Editing an antibody Fv against a bacterial DUF5801 domain-containing protein

A loop aspartate stood out at this site on the bacterial DUF5801 domain-containing protein: in the starting model, three heavy-chain side chains converged on it. All structures and outcomes here were computer predictions, with binding judged from a modelled interface and never measured.

Target sequence: MPLTHTTATRNVVADAVVDLLDVGATDATGDLVYMTSGDVEVAILAMANPAFGAAASGVATAGVIADDTNATGGTVAKFKLQDRNNLETLQGSVTATSGGGDIELSSVAIGATDTVATSSLTYTAQV

Starting Fv: VH: QVQLVQSGAEVKKPGASVKVSCKASGYTFTTRFLHWVRQAPGQGLEWMGRIDPGDGDTKYAPRLQDRVTMTRDTSTSTVYMELSSLRSEDTAVYYCARLNPFYDKQDGVWGQGTTVTVSS VL: DVVMTQSPLSLPVTLGQPASISCKSSQSLLDSDGNNYLNWFQQRPGQSPRRLIYKASNRDSGVPDRFSGSGSGTDFTLKISRVEAEDVGVYYCMQGVGEEITFGQGTRLEIK

Here is the predicted structure of the unmutated complex.
């Protein structure tokens, strides 16, 4: 049988990960950064501080994420979350809807000067 | 567009205080530090401190720490810098600015400056 | 704290000739992400500062390509390949990786 966690344990794990985004003193908030497959910034969106609410049922939910109203542009393939000292905490894949990425966007083709929004973002601890 | 608009020029006597305002627009006010930098006539730029508009946390330059106070009003997206016990060497142009070195496209924005003249 | 030292402090240049300004920091500005977090600002007479270069070598939007930045760690250079009359002003390097911002003393560029 596989190893699993209780819900209480998963909440602690989710909180421990997402609370790292609040570390730092150089910037007021952490950021969500959308990038090309070559790690070139496409858009950068300021998170709240705290970036996520407390985990429940193994899931932490981000607070309001500010739009990028002047995107650099490009084709999004991945994202990172970075703390208030610009230190990357995690990264993942981005696809168009139904592409199976860790984040799915309505379009991965972003024009220069576009507005990019992220209305919902969660972190789910492993079972 | 990110904009920082400052209050008008001030003339003060030694020993007085001055309070300069800086209204931010074009971005979510609580997401970036705002810094205050001053420049005496013919001199270089001197960092005075910064405020986190989200929680009001401040960091001040040690030389000014006992005379400077920075506050904010989130309802008006405005920060304030107050300098007390003014001396003639406090005569300068006072700037507010977004100066986050990590963020590469909307930072580096300065207010228009506020001239403060301290004379007897 | 981090001390930023510019040279020269006064730079008279003939129109159309190159100019070079040095900035040295007392601590490395090279971050673990491989970027050098050093900015260059231009202040024209009577104006607020304007960012020219971020991350040591990246030109800001609208900055002419005759401006270039280079360097790593503690030694950085701003170059103007061909000085124009509009380039008159004072140039500052800046670092702000920590909570405290520090500026170089400024380099006053003048046409001779």

H: and L: mark the binder's heavy and light chains, while unprefixed residues, such as that aspartate, Asp27, belong to the target. Numbering runs sequentially along each chain. Each variant was compared with the incumbent, the best design up to that point.

1. H:Arg32 to Tyr, in CDR-H1, ranked far worse. The arginine had formed salt bridges with Asp27 and Asp31, which a neutral, bulky phenol cannot reproduce. The variant could not be placed reliably on the target, so its own contacts were unknown.

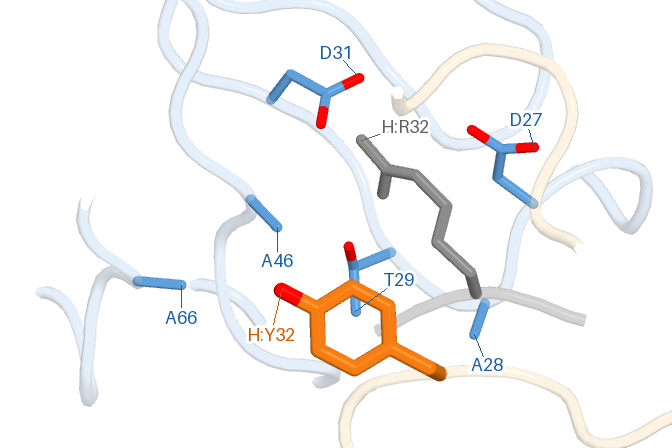
H:Arg32 to Tyr, with the old side chain gray, the new one orange, and target residues including Asp27 and Asp31 blue. Throughout, dashed lines are the polar contacts of just the one model drawn; the discussion ignores those that don't recur across predictions.

2. H:Arg32 to Phe was computed to be strongly unfavorable. Again a large ring replaced the partner of two aspartates, and no dependable binding arrangement emerged. Tyrosine's hydroxyl was therefore unlikely to have been the problem.

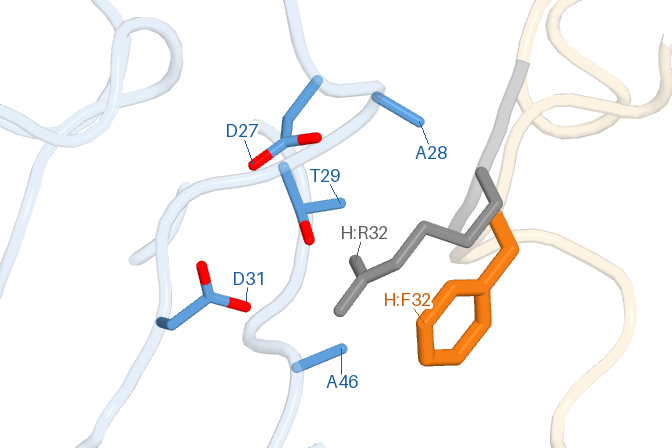
H:Arg32 to Phe beside Asp27, Asp31 and Ala46.

3. H:Arg32 to His ranked about level with the incumbent. Both salt bridges disappeared, and histidine only grazed Ala28 and Ala46. The bridges thus seemed dispensable, suggesting that Tyr and Phe had suffered from their size or hydrophobicity. Arginine stayed.

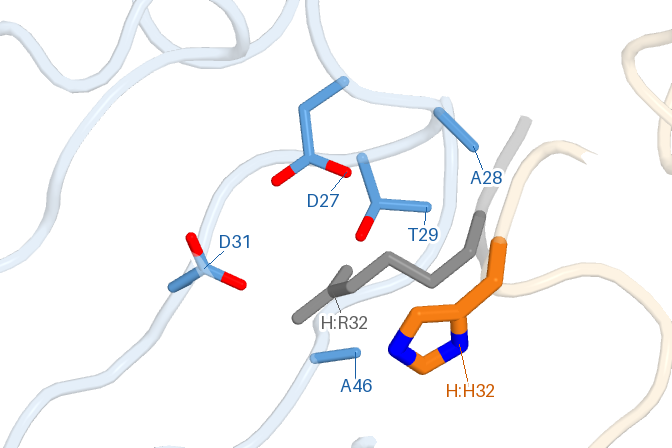
H:Arg32 to His with Asp27, Ala28, Asp31 and Ala46.

4. H:Phe33 to Glu, also in CDR-H1, ranked much worse. The phenyl ring had lain along the target loop from Ala25 through Ala28, whereas the variant had no trustworthy placement. Exchanging that packing for a negative charge near Asp27 was a plausible cause.

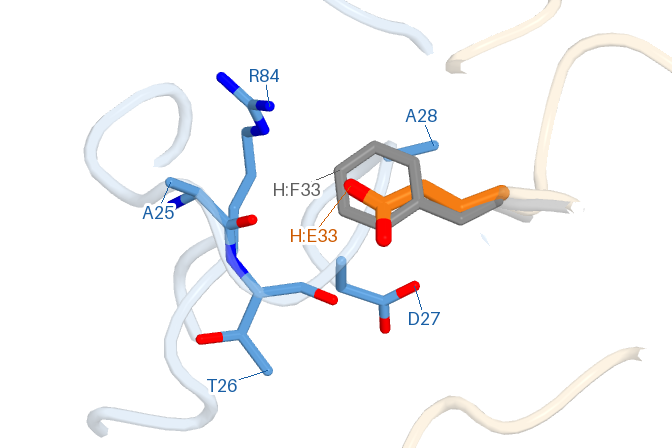
H:Phe33 to Glu, overlaid on the earlier design's pose, with Ala25 through Ala28 and Arg84.

5. In CDR-H3, H:Asn100 to His was computed to be highly unfavorable. Asparagine had hydrogen-bonded to Asp27, and with histidine the model found no convincing complex. The rigid ring may have fitted poorly against the loop.

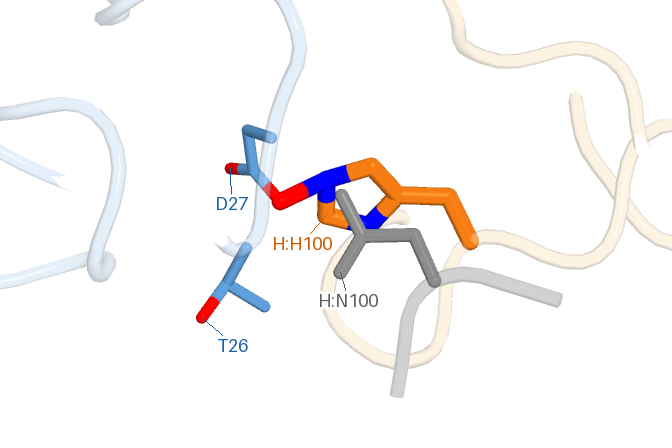
H:Asn100 to His next to Thr26 and Asp27.

6. H:Asn100 to Leu left the ranking essentially unchanged. Leucine gave up the hydrogen bond and merely brushed Thr26 and Asp27, and H:Phe102 lost its contact with Asn85. In possible compensation, H:Tyr103 gained hydrogen bonds to Asp31 and Asn86 and rested against the latter. Shape may have mattered more here than the Asp27 bond. The edit was not kept.

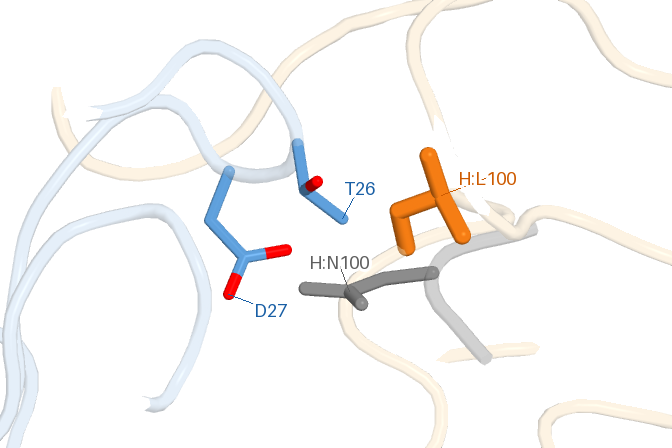
H:Asn100 to Leu next to Thr26 and Asp27.

7. With H:Phe33 to His, the design ranked about the same. The smaller ring covered Asp27 and Ala28 but no longer Ala25 or Thr26. Elsewhere, H:Lys105 settled against Asn70 and H:Gln106 hydrogen-bonded to Thr69. A flat ring apparently sufficed where a carboxylate had not, though phenylalanine was retained.

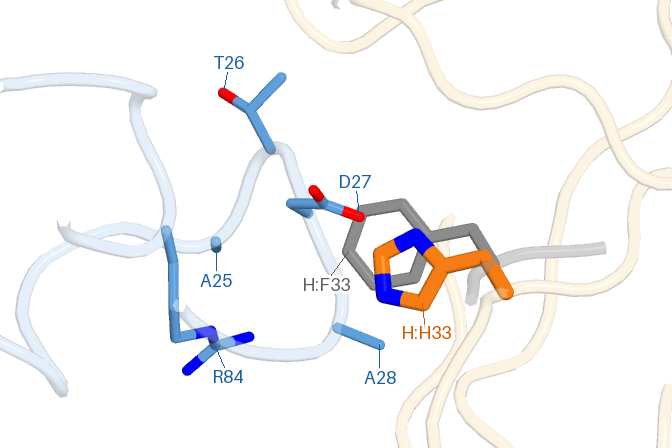
H:Phe33 to His along Ala25 through Ala28, with Arg84.

8. L:Gly96 to Asp, in CDR-L3, ranked far worse. Glycine had made only glancing contact with Thr26, and the variant's position on the target was uncertain. Adding a carboxylate near an acidic loop may have been costly, but no contact confirmed this.

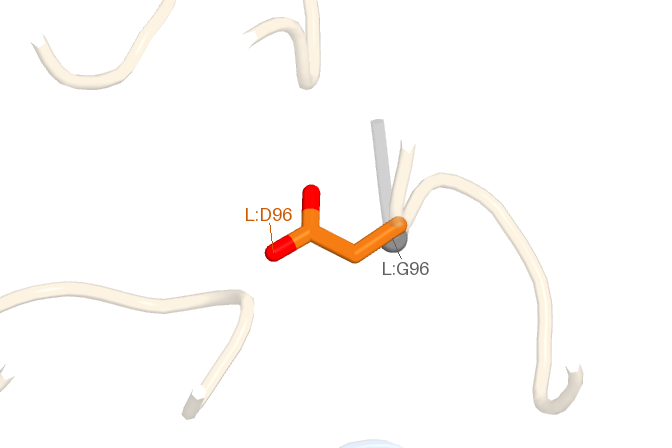
L:Gly96 to Asp, with no target residue near enough to draw.

9. L:Gly96 to His was computed to be favorable, and this variant became the incumbent. Like glycine, histidine only skimmed Thr26, so the contacts did not explain the gain. There was evidently room for a side chain, hinting that aspartate's difficulty had been its charge.

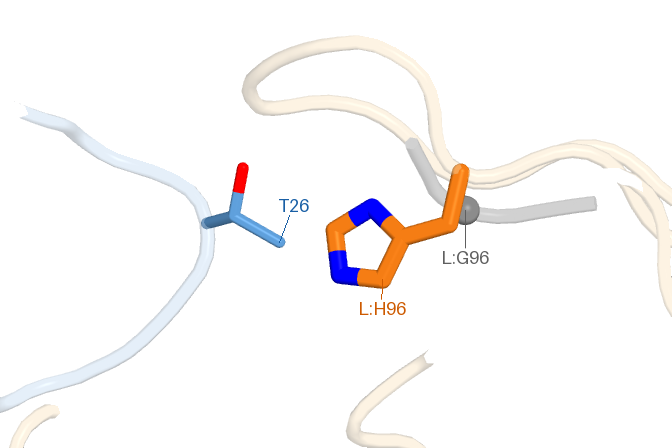
L:Gly96 to His near Thr26.

10. L:Asp33 to Gln, in CDR-L1, ranked better and was carried forward. Aspartate had leaned on Leu87. Glutamine kept that contact, reached Glu88 and hydrogen-bonded to its backbone. L:Asp31 also came against Leu87, while H:Asp52 left Ala28. A longer, neutral hydrogen-bond donor probably suited the neighborhood of a glutamate better than an acid did.

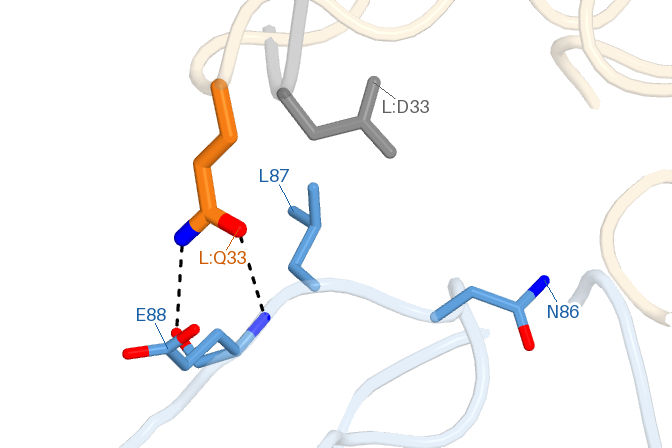
L:Asp33 to Gln with Asn86, Leu87 and Glu88.

11. H:Thr31 to Ser, in CDR-H1, was computed to be unfavorable. The hydrogen bond from this residue's backbone to Thr29 survived, but packing against Thr29 and Ala46 vanished. Serine lacks only threonine's methyl group, so that small nonpolar contact appeared to matter.

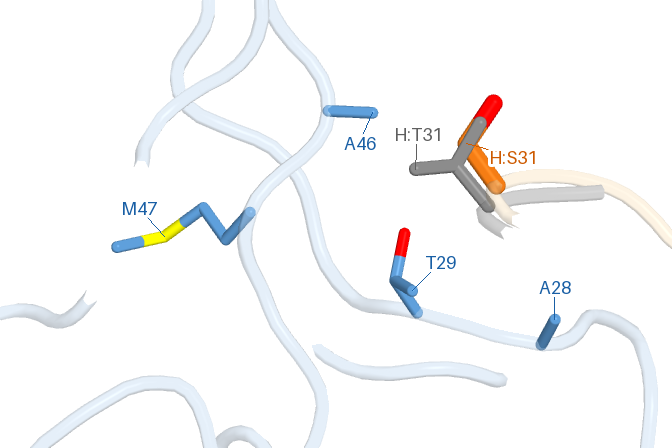
H:Thr31 to Ser among Ala28, Thr29, Ala46 and Met47.

12. L:Tyr37 to Arg, in CDR-L1, ranked better, giving a new incumbent. Tyrosine had by then been hydrogen-bonding to the Asn85 backbone. Arginine preserved that bond and added one to Thr26, and H:Asp52 returned to Ala28. With several donors on its guanidinium group, arginine could link two target loops, which likely accounted for the gain.

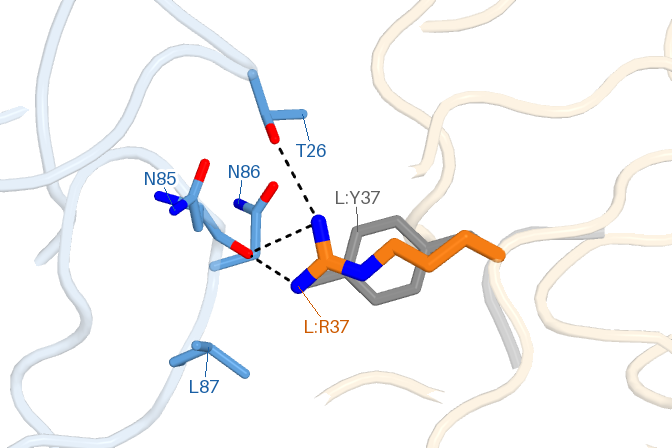
L:Tyr37 to Arg with Thr26, Asn85, Asn86 and Leu87.

13. H:Asp104 to Leu, in CDR-H3, was computed to be neutral and was not adopted. Faint contact with Ile44 gave way to equally faint contact with Glu41 and Thr72. The position seemed too peripheral for this change in chemistry to register.

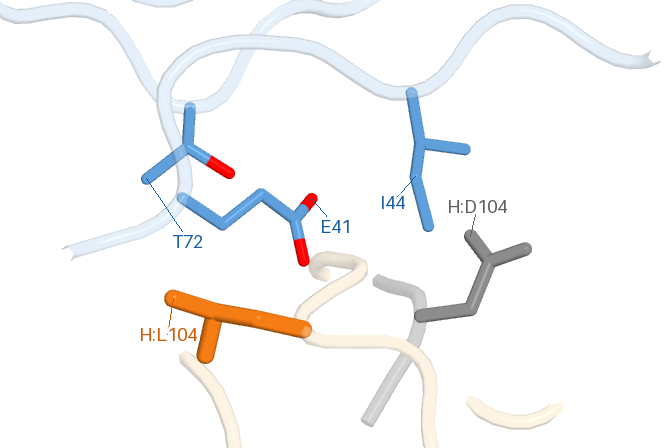
H:Asp104 to Leu near Glu41, Ile44 and Thr72.

14. L:Ser32 to Thr, in CDR-L1, made no real difference to the ranking. Both side chains sat at the fringe of Leu87, and the extra methyl found no substantial packing. Serine remained.

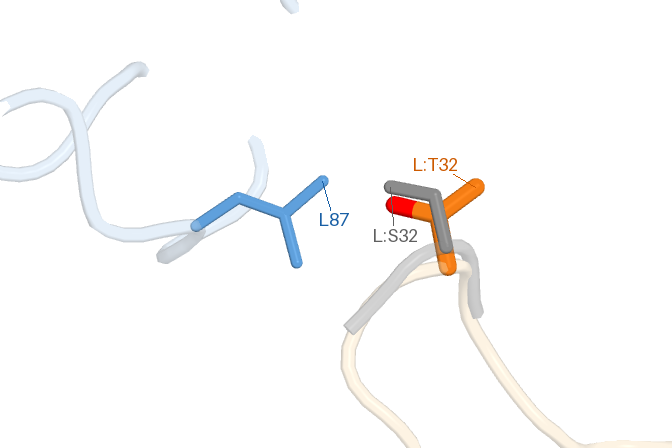
L:Ser32 to Thr beside Leu87.

15. L:Gln33 to Tyr ranked worse. Tyrosine matched glutamine's contact with Leu87 and its hydrogen bond to the Glu88 backbone, so its own contacts offered no explanation. L:Asp31 did lose its packing against Leu87, perhaps because the ring crowded it.

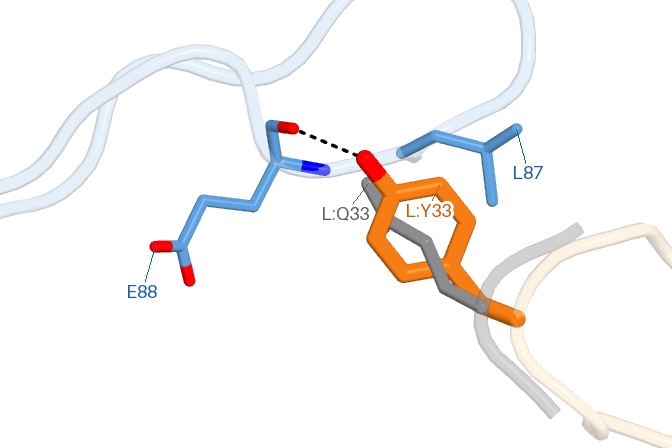
L:Gln33 to Tyr with Leu87 and Glu88.

16. L:Arg37 to Ser was computed to be unfavorable. The bonds to Thr26 and the Asn85 backbone were lost, and serine, presumably too short, made no lasting contact with the target. H:Asp104 also ended up near the like-charged Glu41.

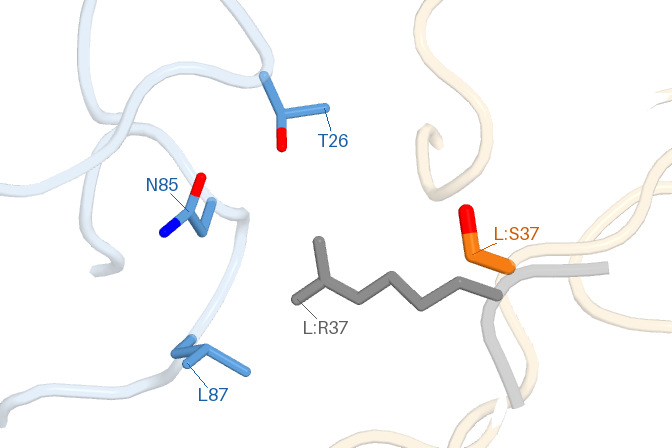
L:Arg37 to Ser with Thr26, Asn85 and Leu87.

The best design overall was variant 12, which combined L:Gly96 to His, L:Asp33 to Gln and L:Tyr37 to Arg. It ranked far better than the start, and its interface was predicted with confidence.

Final Fv: VH: QVQLVQSGAEVKKPGASVKVSCKASGYTFTTRFLHWVRQAPGQGLEWMGRIDPGDGDTKYAPRLQDRVTMTRDTSTSTVYMELSSLRSEDTAVYYCARLNPFYDKQDGVWGQGTTVTVSS VL: DVVMTQSPLSLPVTLGQPASISCKSSQSLLDSQGNNRLNWFQQRPGQSPRRLIYKASNRDSGVPDRFSGSGSGTDFTLKISRVEAEDVGVYYCMQHVGEEITFGQGTRLEIK

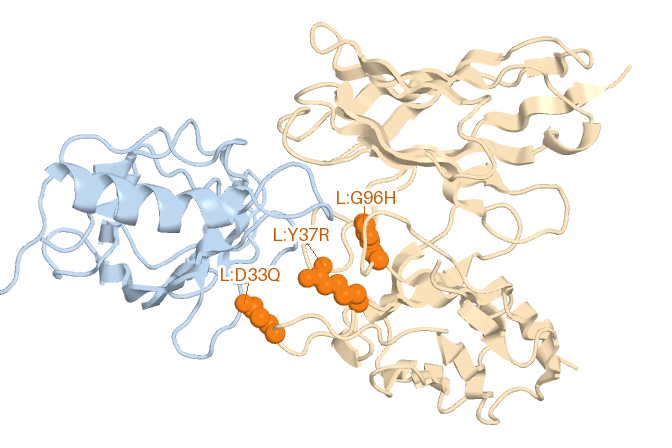
The whole final complex, with the target pale blue, the binder pale orange, and side chains that differ from the start as orange spheres.

On the heavy chain, the predictions favored a close fit around the Asp27 loop. That meant threonine's methyl at H:31 against Thr29 and Ala46, and a ring, Phe or His, at H:33. H:Arg32 paired with Asp27 and Asp31, and H:Asn100 bonded to Asp27 and Asn86, although His and Leu, respectively, did about as well. H:Lys105 and H:Gln106 engaged Asp68 in the final model but were never edited.

On the light chain, the predictions favored polar side chains with reach: glutamine at L:33 for the Glu88 backbone, arginine at L:37 to span Thr26 and Asn85, and histidine at L:96, which rested against Thr26 in the final model. They argued against acids at H:33, L:33 and L:96, large aromatics at H:32 and L:33, histidine at H:100, and trimming H:31 or L:37 to serine.